The target was a peptidase M28 domain-containing protein from a marine sediment metagenome.

Target sequence: MTTKYILEGKTPKPVDNILEWGRWFETADRKVAYTKMWLDVNVSTVFLGLDHSFGRGTPILFETMIFGGKQDDYQERYHTWEEAEVGHKQACILSEGNFFEFLYTLLKVAFGPRAKKGD

Starting nanobody, numbered sequentially rather than by an antibody scheme: DVQLVESGGGLVQPGGSLRLSCAYSGSEFKIKDMDWYRQAPGKERELVAGITYSKYKAADSTNYADSVKGRFTISRDSAKNTVYLQMNSLKPEDTAVYYCNAKEREPGGTLIYWGQGTQVTVSS

The two are predicted to dock like this:
């Protein structure tokens, strides 16, 4: 059962030796994408280097997380770099709601009655 | 930096049970995965069991290597920052050093931490 992977370009490659894997992991750039959104919200998509499928079926090797905002702790996982790129964009779109909600709150405080939704 | 401390290893006869503990501290970001690995003499370190949690899920997601499924149970106690591995029906082939592993998520990256290991010996 192979659970350790490195990247060659954008392609995951299995590695059985934990020392070889560790040396690569220590210095490798594992970032697929990183987007700093408004209001201290960050969307981060990375190569995990460890297969979360426990060697069953197609390896699960990529993950997007959102830090901050209403979607703090958002987590989605993917099999391929290309899927991860798509997933990253979707997470960014999802997190845009934090900015629009902030604008509604600001406008209601400045010009209107109290917001119906707690913001 | 995250610190991981394993405990609970020891010598046990075949068919016996042990409970391993992994206490963690020092996290500045999000720890989403805690895993147990093991390494038998002359073999590569292998994944044994894993637990993943998120506030968007009603329950933790657990997974097991086929060789231990049905015999081992991973669980966590978030109040104590501890992950457990309950090992039942132990066999001589379960003899190994067991390592706790944590994966901390930070913006732009993932950090991986290992414990020092705890020896489990299953022998007649």
């Amino acid at each position: 059962m192979t659970t350790k992977y490195i990247l060659e370009g954008k392609t995951p490659k299995p590695v059985d030796n934990i020392l070889e894997w560790g040396r690569w992991f220590e210095t490798a750039d594992r970032k697929v994408a990183y987007t700093k959104m408004w209001l201290d919200v960050n969307v981060s998509t990375v190569f995990l280097g460890l297969d979360h499928s426990f060697g069953r079926g197609t390896p699960i090797l990529f993950e997007t997380m959102i830090f901050g905002g209403k979607q703090d702790d958002y987590q989605e996982r993917y099999h391929t770099w290309e899927e991860a790129e798509v997933g990253h964009k979707q997470a960014c779109i999802l997190s845009e709601g934090n900015f629009f909600e902030f604008l509604y709150t600001l406008l209601k405080v400045a010009f209107g009655p109290r917001a119906k939704k707690g913001d | 930096d995250v610190q991981l401390v394993e405990s609970g290893g020891g010598l046990v006869q075949p068919g016996g049970s042990l409970r391993l503990s992994c206490a963690y501290s020092g996290s500045e970001f999000k720890i989403k995965d805690m895993d147990w690995y093991r390494q038998a003499p002359g073999k590569e370190r292998e994944l044994v069991a894993g637990i993943t949690y998120s506030k968007y899920k009603a329950a933790d997601s657990t997974n097991y290597a086929d060789s231990v499924k049905g015999r081992f149970t991973i669980s966590r106690d978030s109040a104590k920052n501890t992950v457990y591995l309950q090992m039942n029906s132990l066999k001589p082939e379960d003899t190994a050093v067991y390592y706790c592993n944590a994966k901390e998520r930070e913006p732009g990256g993932t950090l991986i931490y290992w414990g020092q290991g705890t020896q489990v010996t299953v022998s007649s």

All structures and outcomes here are a model's predictions, and none was confirmed by experiment.

The mutant Thr52→Phe + Glu106→Leu was less likely to bind, by the model, than the starting design, which remained the baseline. In CDR2, Phe52 lay against target Gln75 and Arg77, which threonine had only grazed, but binder Lys55 lost its salt bridge to target Asp72. Position 106, in CDR3, stayed at the margin of the interface.

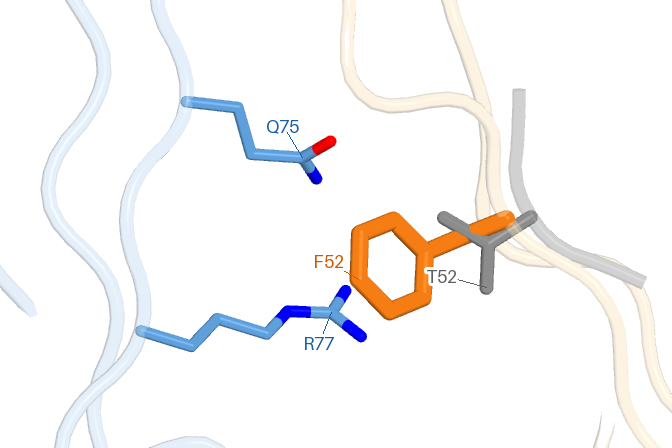
Thr52→Phe beside target Gln75 and Arg77, with the old side chain gray, the new one orange and target residues blue. Dashes in these pictures mark polar contacts in a single prediction; a bond that most other predictions lack is treated as absent in the text.

Lys30→Tyr + Thr52→Asp + Arg105→Lys lowered the predicted chance of binding. Asp52 paired with target Arg77, but Tyr30 in CDR1 replaced a salt bridge to target Asp72 with a hydrogen bond. In CDR3, Lys105 kept arginine's pairing with target Glu63 while losing its contact with Phe67.

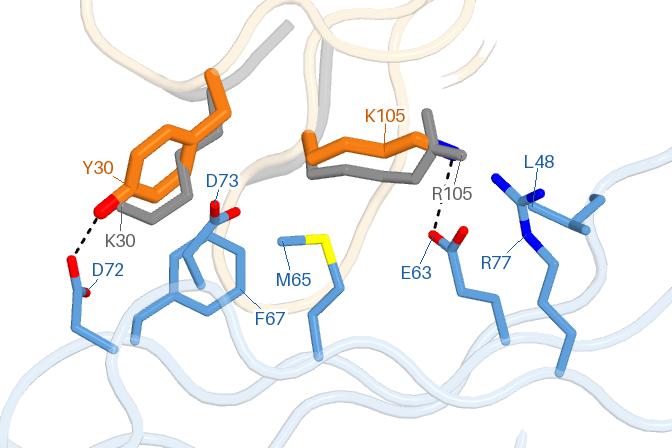
Arg105→Lys and Lys30→Tyr among target Glu63, Met65, Phe67 and Asp72.

With Thr52→Val + Lys55→Ile, the model found binding far less likely. It could not place the nanobody reliably, so the new contacts were unknown. Lys55 had engaged target Asp72 and Asp73, an acidic pair that would probably be a poor neighbor for isoleucine.

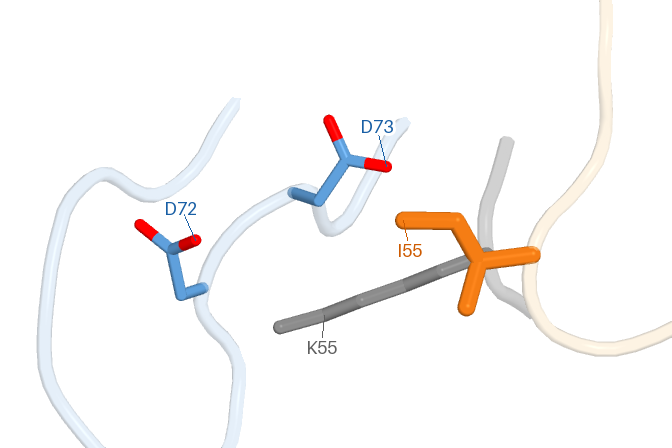
Lys55→Ile laid onto the baseline pose, beside target Asp72 and Asp73.

Asp33→Arg + Arg105→Asn was also far less likely to bind in the model, and gave no dependable structure. The original residues had formed two salt bridges, Asp33 of CDR1 with target Arg77 and Arg105 with target Glu63. The mutations removed both complementary charges, and Arg33 may have repelled the target's arginine.

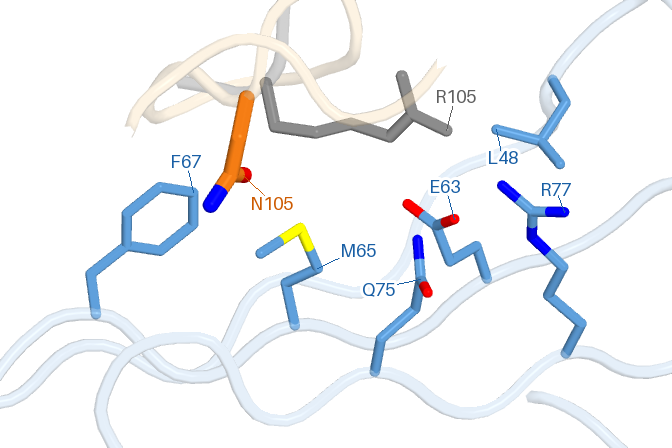
Arg105→Asn laid onto the baseline pose, near target Glu63, Met65, Phe67 and Arg77.

Gly50→Phe + Ile112→Trp left the modelled likelihood of binding about the same, and the baseline stood. Phe50 in CDR2 gained packing against target His52 and Phe54. In CDR3, isoleucine had touched both Trp21 and Phe25 of a target helix, whereas the larger tryptophan kept only Trp21. Gain and loss may have cancelled.

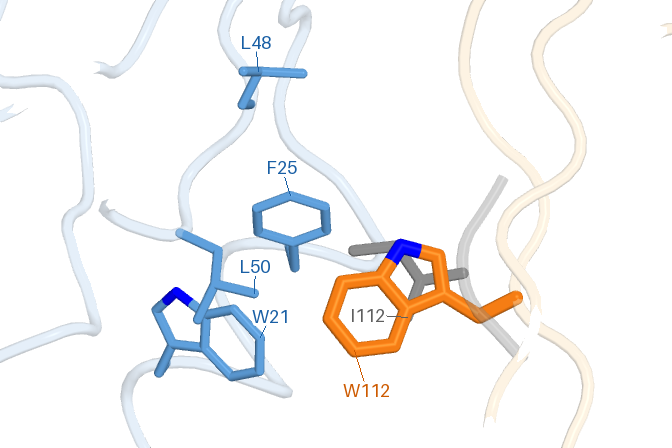
Ile112→Trp beside target Trp21, Phe25, Leu48 and Leu50.

Binding became far less likely, by the model, with Asp33→Ile + Asn101→Trp. No trustworthy pose emerged. Isoleucine could not replace the salt bridge to target Arg77, and tryptophan added bulk where Asn101 of CDR3 had merely brushed target Leu50. Either could have been responsible.

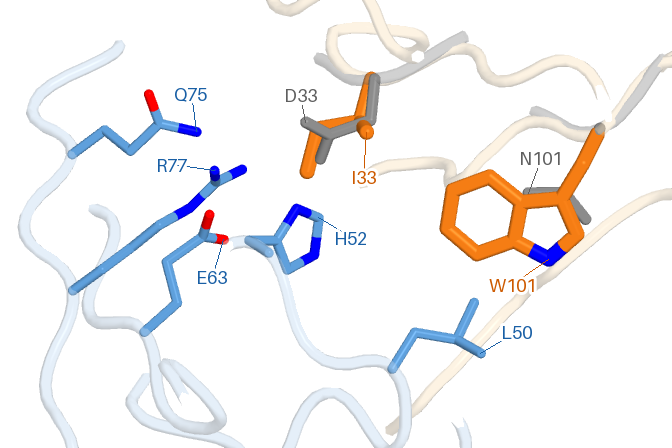
Asp33→Ile and Asn101→Trp laid onto the baseline pose, near target Leu50, His52 and Arg77.

Thr52→Asn + Ser54→Asn + Tyr56→Gln was more likely to bind, by the model, and became the baseline. Positions 52 and 54 had hardly reached the target, while Tyr56 had lain along target residues 71 to 74. All three amides now hydrogen-bonded to target Gln75, with Asn54 and Gln56 using its backbone. Amides both donate and accept hydrogen bonds, which may have suited this strand, although binder Lys55 lost its salt bridge.

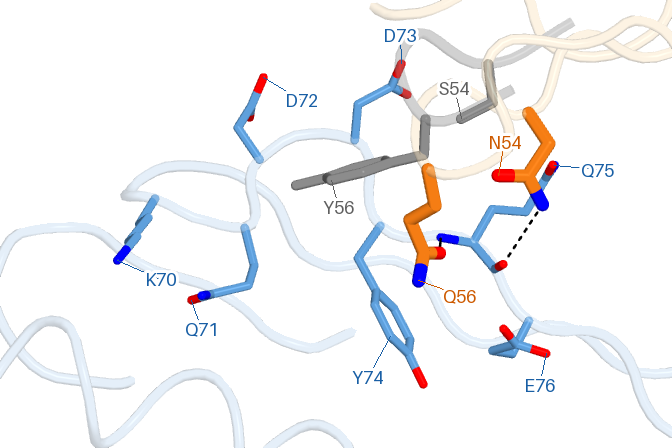
Tyr56→Gln and Ser54→Asn along the target stretch from Lys70 to Glu76.

Adding Thr110→Val + Ile112→Tyr raised the predicted likelihood again, and both mutations were carried forward. Val110 kept the backbone hydrogen bond to target Arg30 and added packing against Val46 and Leu48. Tyr112 retained target Trp21 and Phe25, reached Leu48 and Leu50, and hydrogen-bonded to the Leu48 backbone. Fuller coverage of this hydrophobic patch probably helped. The pose also shifted: the framework gained bonds to target Thr3 and Lys4, and binder Lys30 lost contacts.

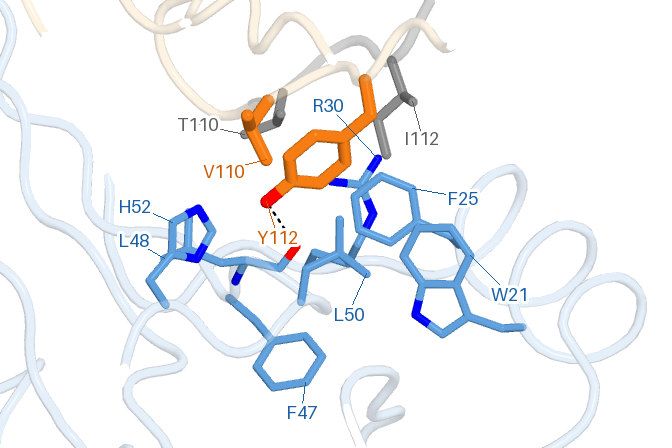
Ile112→Tyr and Thr110→Val with target Trp21, Phe25, Arg30, Leu48 and Leu50.

Against this baseline, the model judged Gln56→Asn + Tyr112→Leu far less likely to bind. Gln56 had by now been bonding to the backbone of target Asp72, and the shorter asparagine found no lasting partner. Leu112 held the target's two aromatic residues but lost both leucines and the hydrogen bond. The new framework bonds disappeared too.

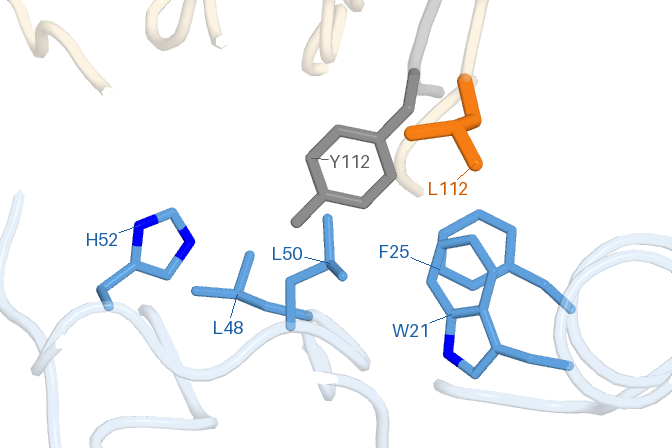
Tyr112→Leu beside target Trp21, Phe25, Leu48 and Leu50.

Lys32→Val + Glu106→Gln made little difference to the predicted chance of binding and was not kept. In CDR1, Val32 exchanged a salt bridge with target Asp73 for contact with Met65, while Gln106 stayed peripheral. Binder Lys30 recovered its pairing with target Asp72, perhaps compensating.

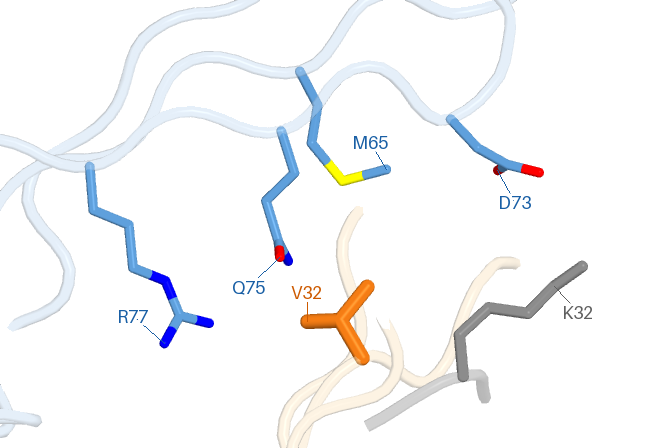
Lys32→Val near target Met65 and Asp73.

The mutant Asn52→Gln + Gly109→Val was about as likely to bind as the baseline, by the model, and was set aside. Before and after, position 52 only skimmed target Gln75 in this pose, and position 109 of CDR3 only skimmed target Ser44 and Val46.

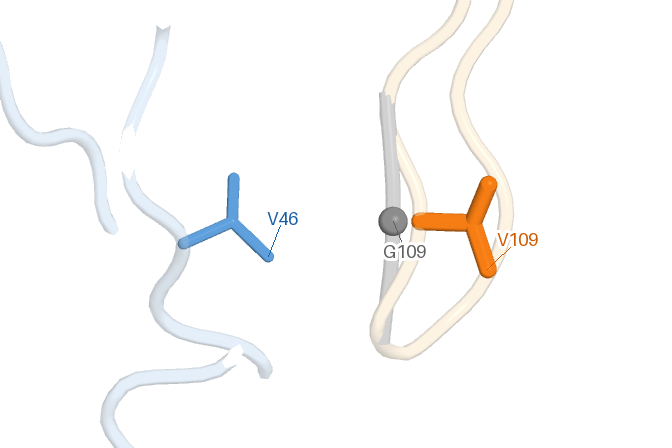
Gly109→Val beside target Val46.

The modelled chance of binding fell with Gly50→Asp + Tyr112→Gln. Gln112 preserved the hydrogen bond to the backbone of target Leu48 but no longer packed against that residue, suggesting that tyrosine's ring mattered. Asp50, however, set a charge against target Phe54, which could also have been costly.

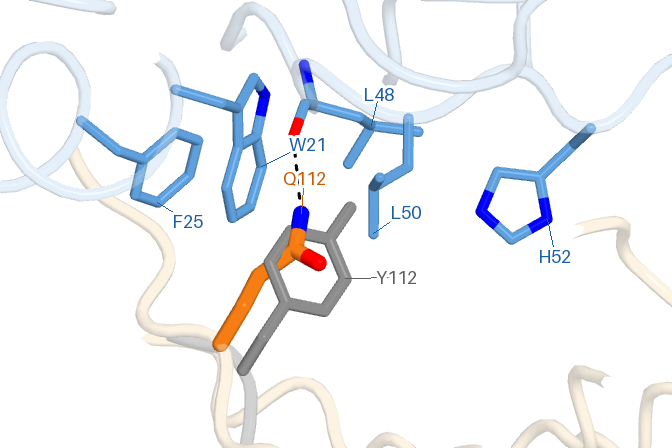
Tyr112→Gln among target Trp21, Phe25, Leu48 and Leu50.

Gln56→Tyr + Val110→Ala + Tyr112→Leu was less likely to bind, according to the model. Tyr56 kept the bond to the backbone of target Asp72 and rested on Asp73 and Tyr74. The smaller Ala110 and Leu112 together gave up target Val46, Leu48 and Leu50, a plausible source of the decline.

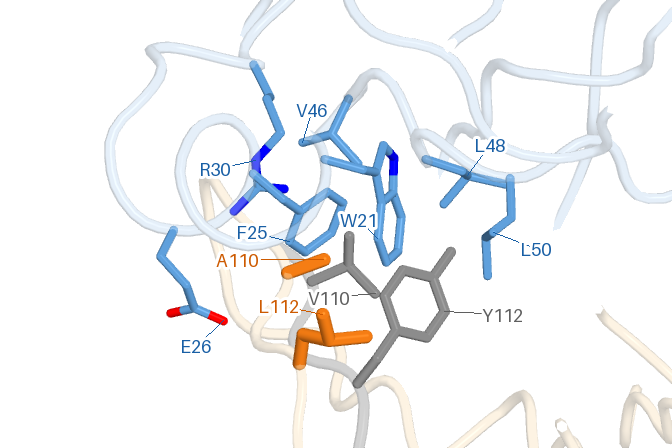
Tyr112→Leu and Val110→Ala with target Trp21, Phe25, Val46, Leu48 and Leu50.

Lys55→Asn + Glu106→Val made binding far less likely in the model. In the baseline, Lys55 had regained its salt bridge to target Asp72; neutral Asn55 engaged only Asp73, and framework bonds to target Thr3 and Lys4 were lost. Val106 remained marginal, so the missing positive charge was the likelier cause, though it was not tested alone.

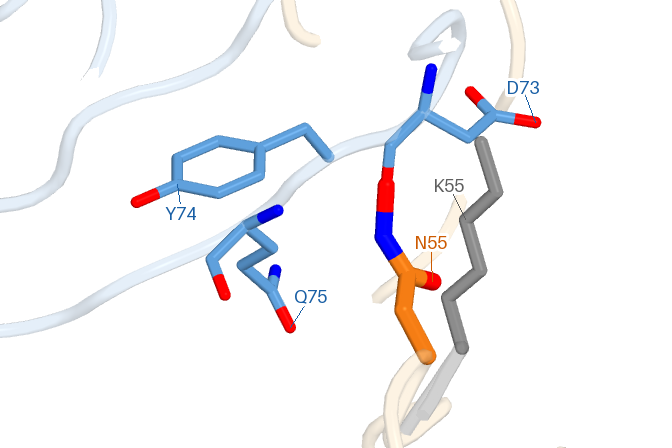
Lys55→Asn near target Asp73, Tyr74 and Gln75, with the baseline laid onto the mutant's pose.

With Asp33→Glu + Gly109→Asp, the nanobody was more likely to bind, by the model, and this mutant became the baseline. Glu33 preserved the salt bridge to target Arg77 despite lying near the like charge of Glu63. Asp109 formed a new one with target Arg30, where glycine had offered no side chain. Better charge pairing was a reasonable explanation, but the mutations' shares could not be separated.

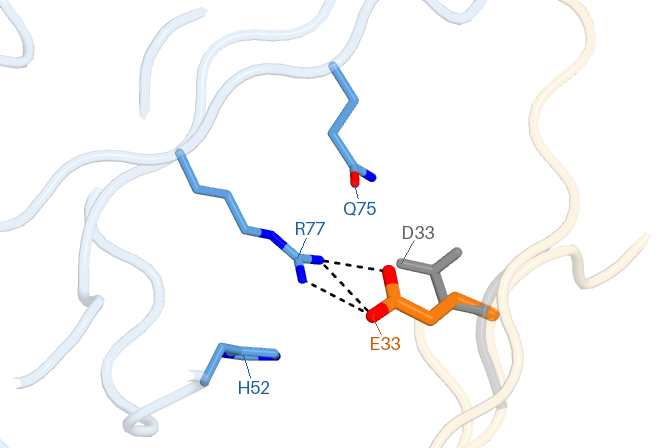
Asp33→Glu beside target His52, Gln75 and Arg77.

Arg105→Val + Glu106→Tyr left predicted binding about as likely as before and was not adopted. Val105 still packed against target Met65 and Phe67, and Tyr106 scarcely touched the target. Arginine's salt bridge to target Glu63 vanished, but binder Lys103 took up that partner, possibly covering the loss.

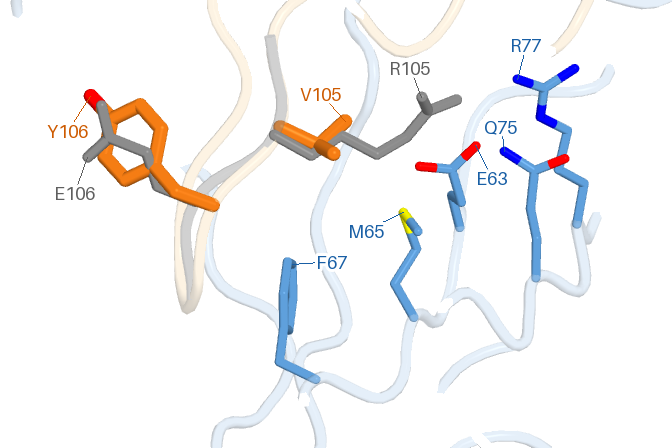
Arg105→Val and Glu106→Tyr near target Glu63, Met65 and Phe67.

For Lys55→Arg + Glu106→Arg, the modelled likelihood was essentially unchanged, so the baseline stayed. Arg55 maintained the salt bridge to target Asp72 and the packing against Asp73, consistent with either cation serving here. Position 106 remained on the fringe even with its charge reversed.

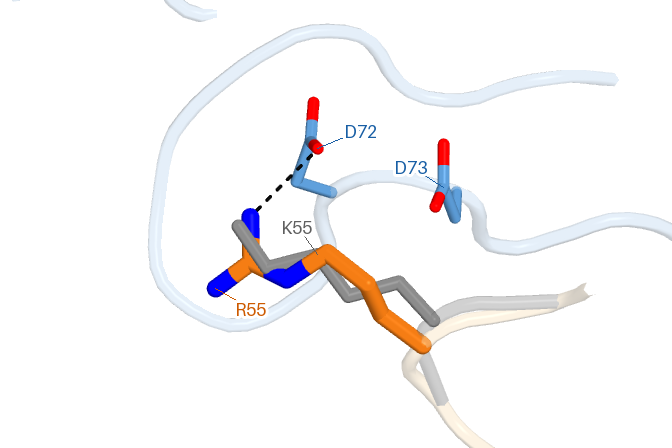
Lys55→Arg beside target Asp72 and Asp73.

Gln56→Tyr + Lys57→Tyr + Gly108→Leu was neither clearly more nor less likely to bind, by the model, and was not retained. Tyr57 hydrogen-bonded to target Gln75 and Glu76, where lysine had made no stable contact. Tyr56 traded bonds to the target backbone for wider packing, and Leu108 traded a bond to target Ser44 for contact with Tyr34. These exchanges apparently balanced.

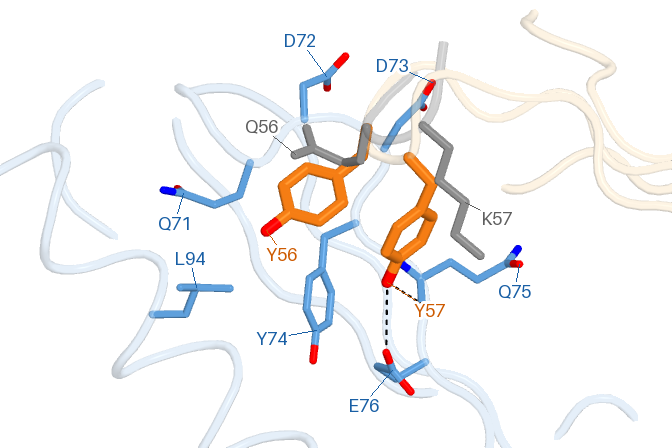
Gln56→Tyr and Lys57→Tyr along the target stretch from Gln71 to Glu76.

The best design overall carried Asp33→Glu + Thr52→Asn + Ser54→Asn + Tyr56→Gln + Gly109→Asp + Thr110→Val + Ile112→Tyr. By the model, it was far more likely to bind than the starting nanobody, and its interface was predicted with confidence.

Final sequence: DVQLVESGGGLVQPGGSLRLSCAYSGSEFKIKEMDWYRQAPGKERELVAGINYNKQKAADSTNYADSVKGRFTISRDSAKNTVYLQMNSLKPEDTAVYYCNAKEREPGDVLYYWGQGTQVTVSS

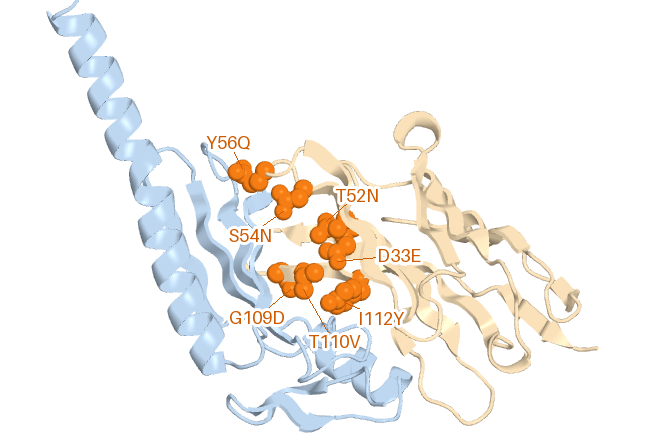
The final complex, with the target pale blue, the binder pale orange and side chains that differ from the start as orange spheres.

The predictions favored a binder that covered the target's hydrophobic patch of Trp21, Phe25, Val46, Leu48 and Leu50. Binder Val110 and Tyr112 did this best, the tyrosine supplying both a ring and a hydrogen bond. They also favored matched charges: acids at binder positions 33 and 109 for target Arg77 and Arg30, and lysine or arginine at 55 for target Asp72. Amides at binder positions 52, 54 and 56, introduced together, suited the polar target stretch from Lys70 to Gln75, while the unchanged framework held target Phe54 and Arg56.

Binder position 106 contributed little contact, and 105 tolerated a valine that preserved its packing. The predictions disfavored mutants that removed the acid at 33 or the cation at 55, or replaced Tyr112 with leucine or glutamine. Because every mutant combined mutations, these preferences rested on recurring patterns rather than isolated tests.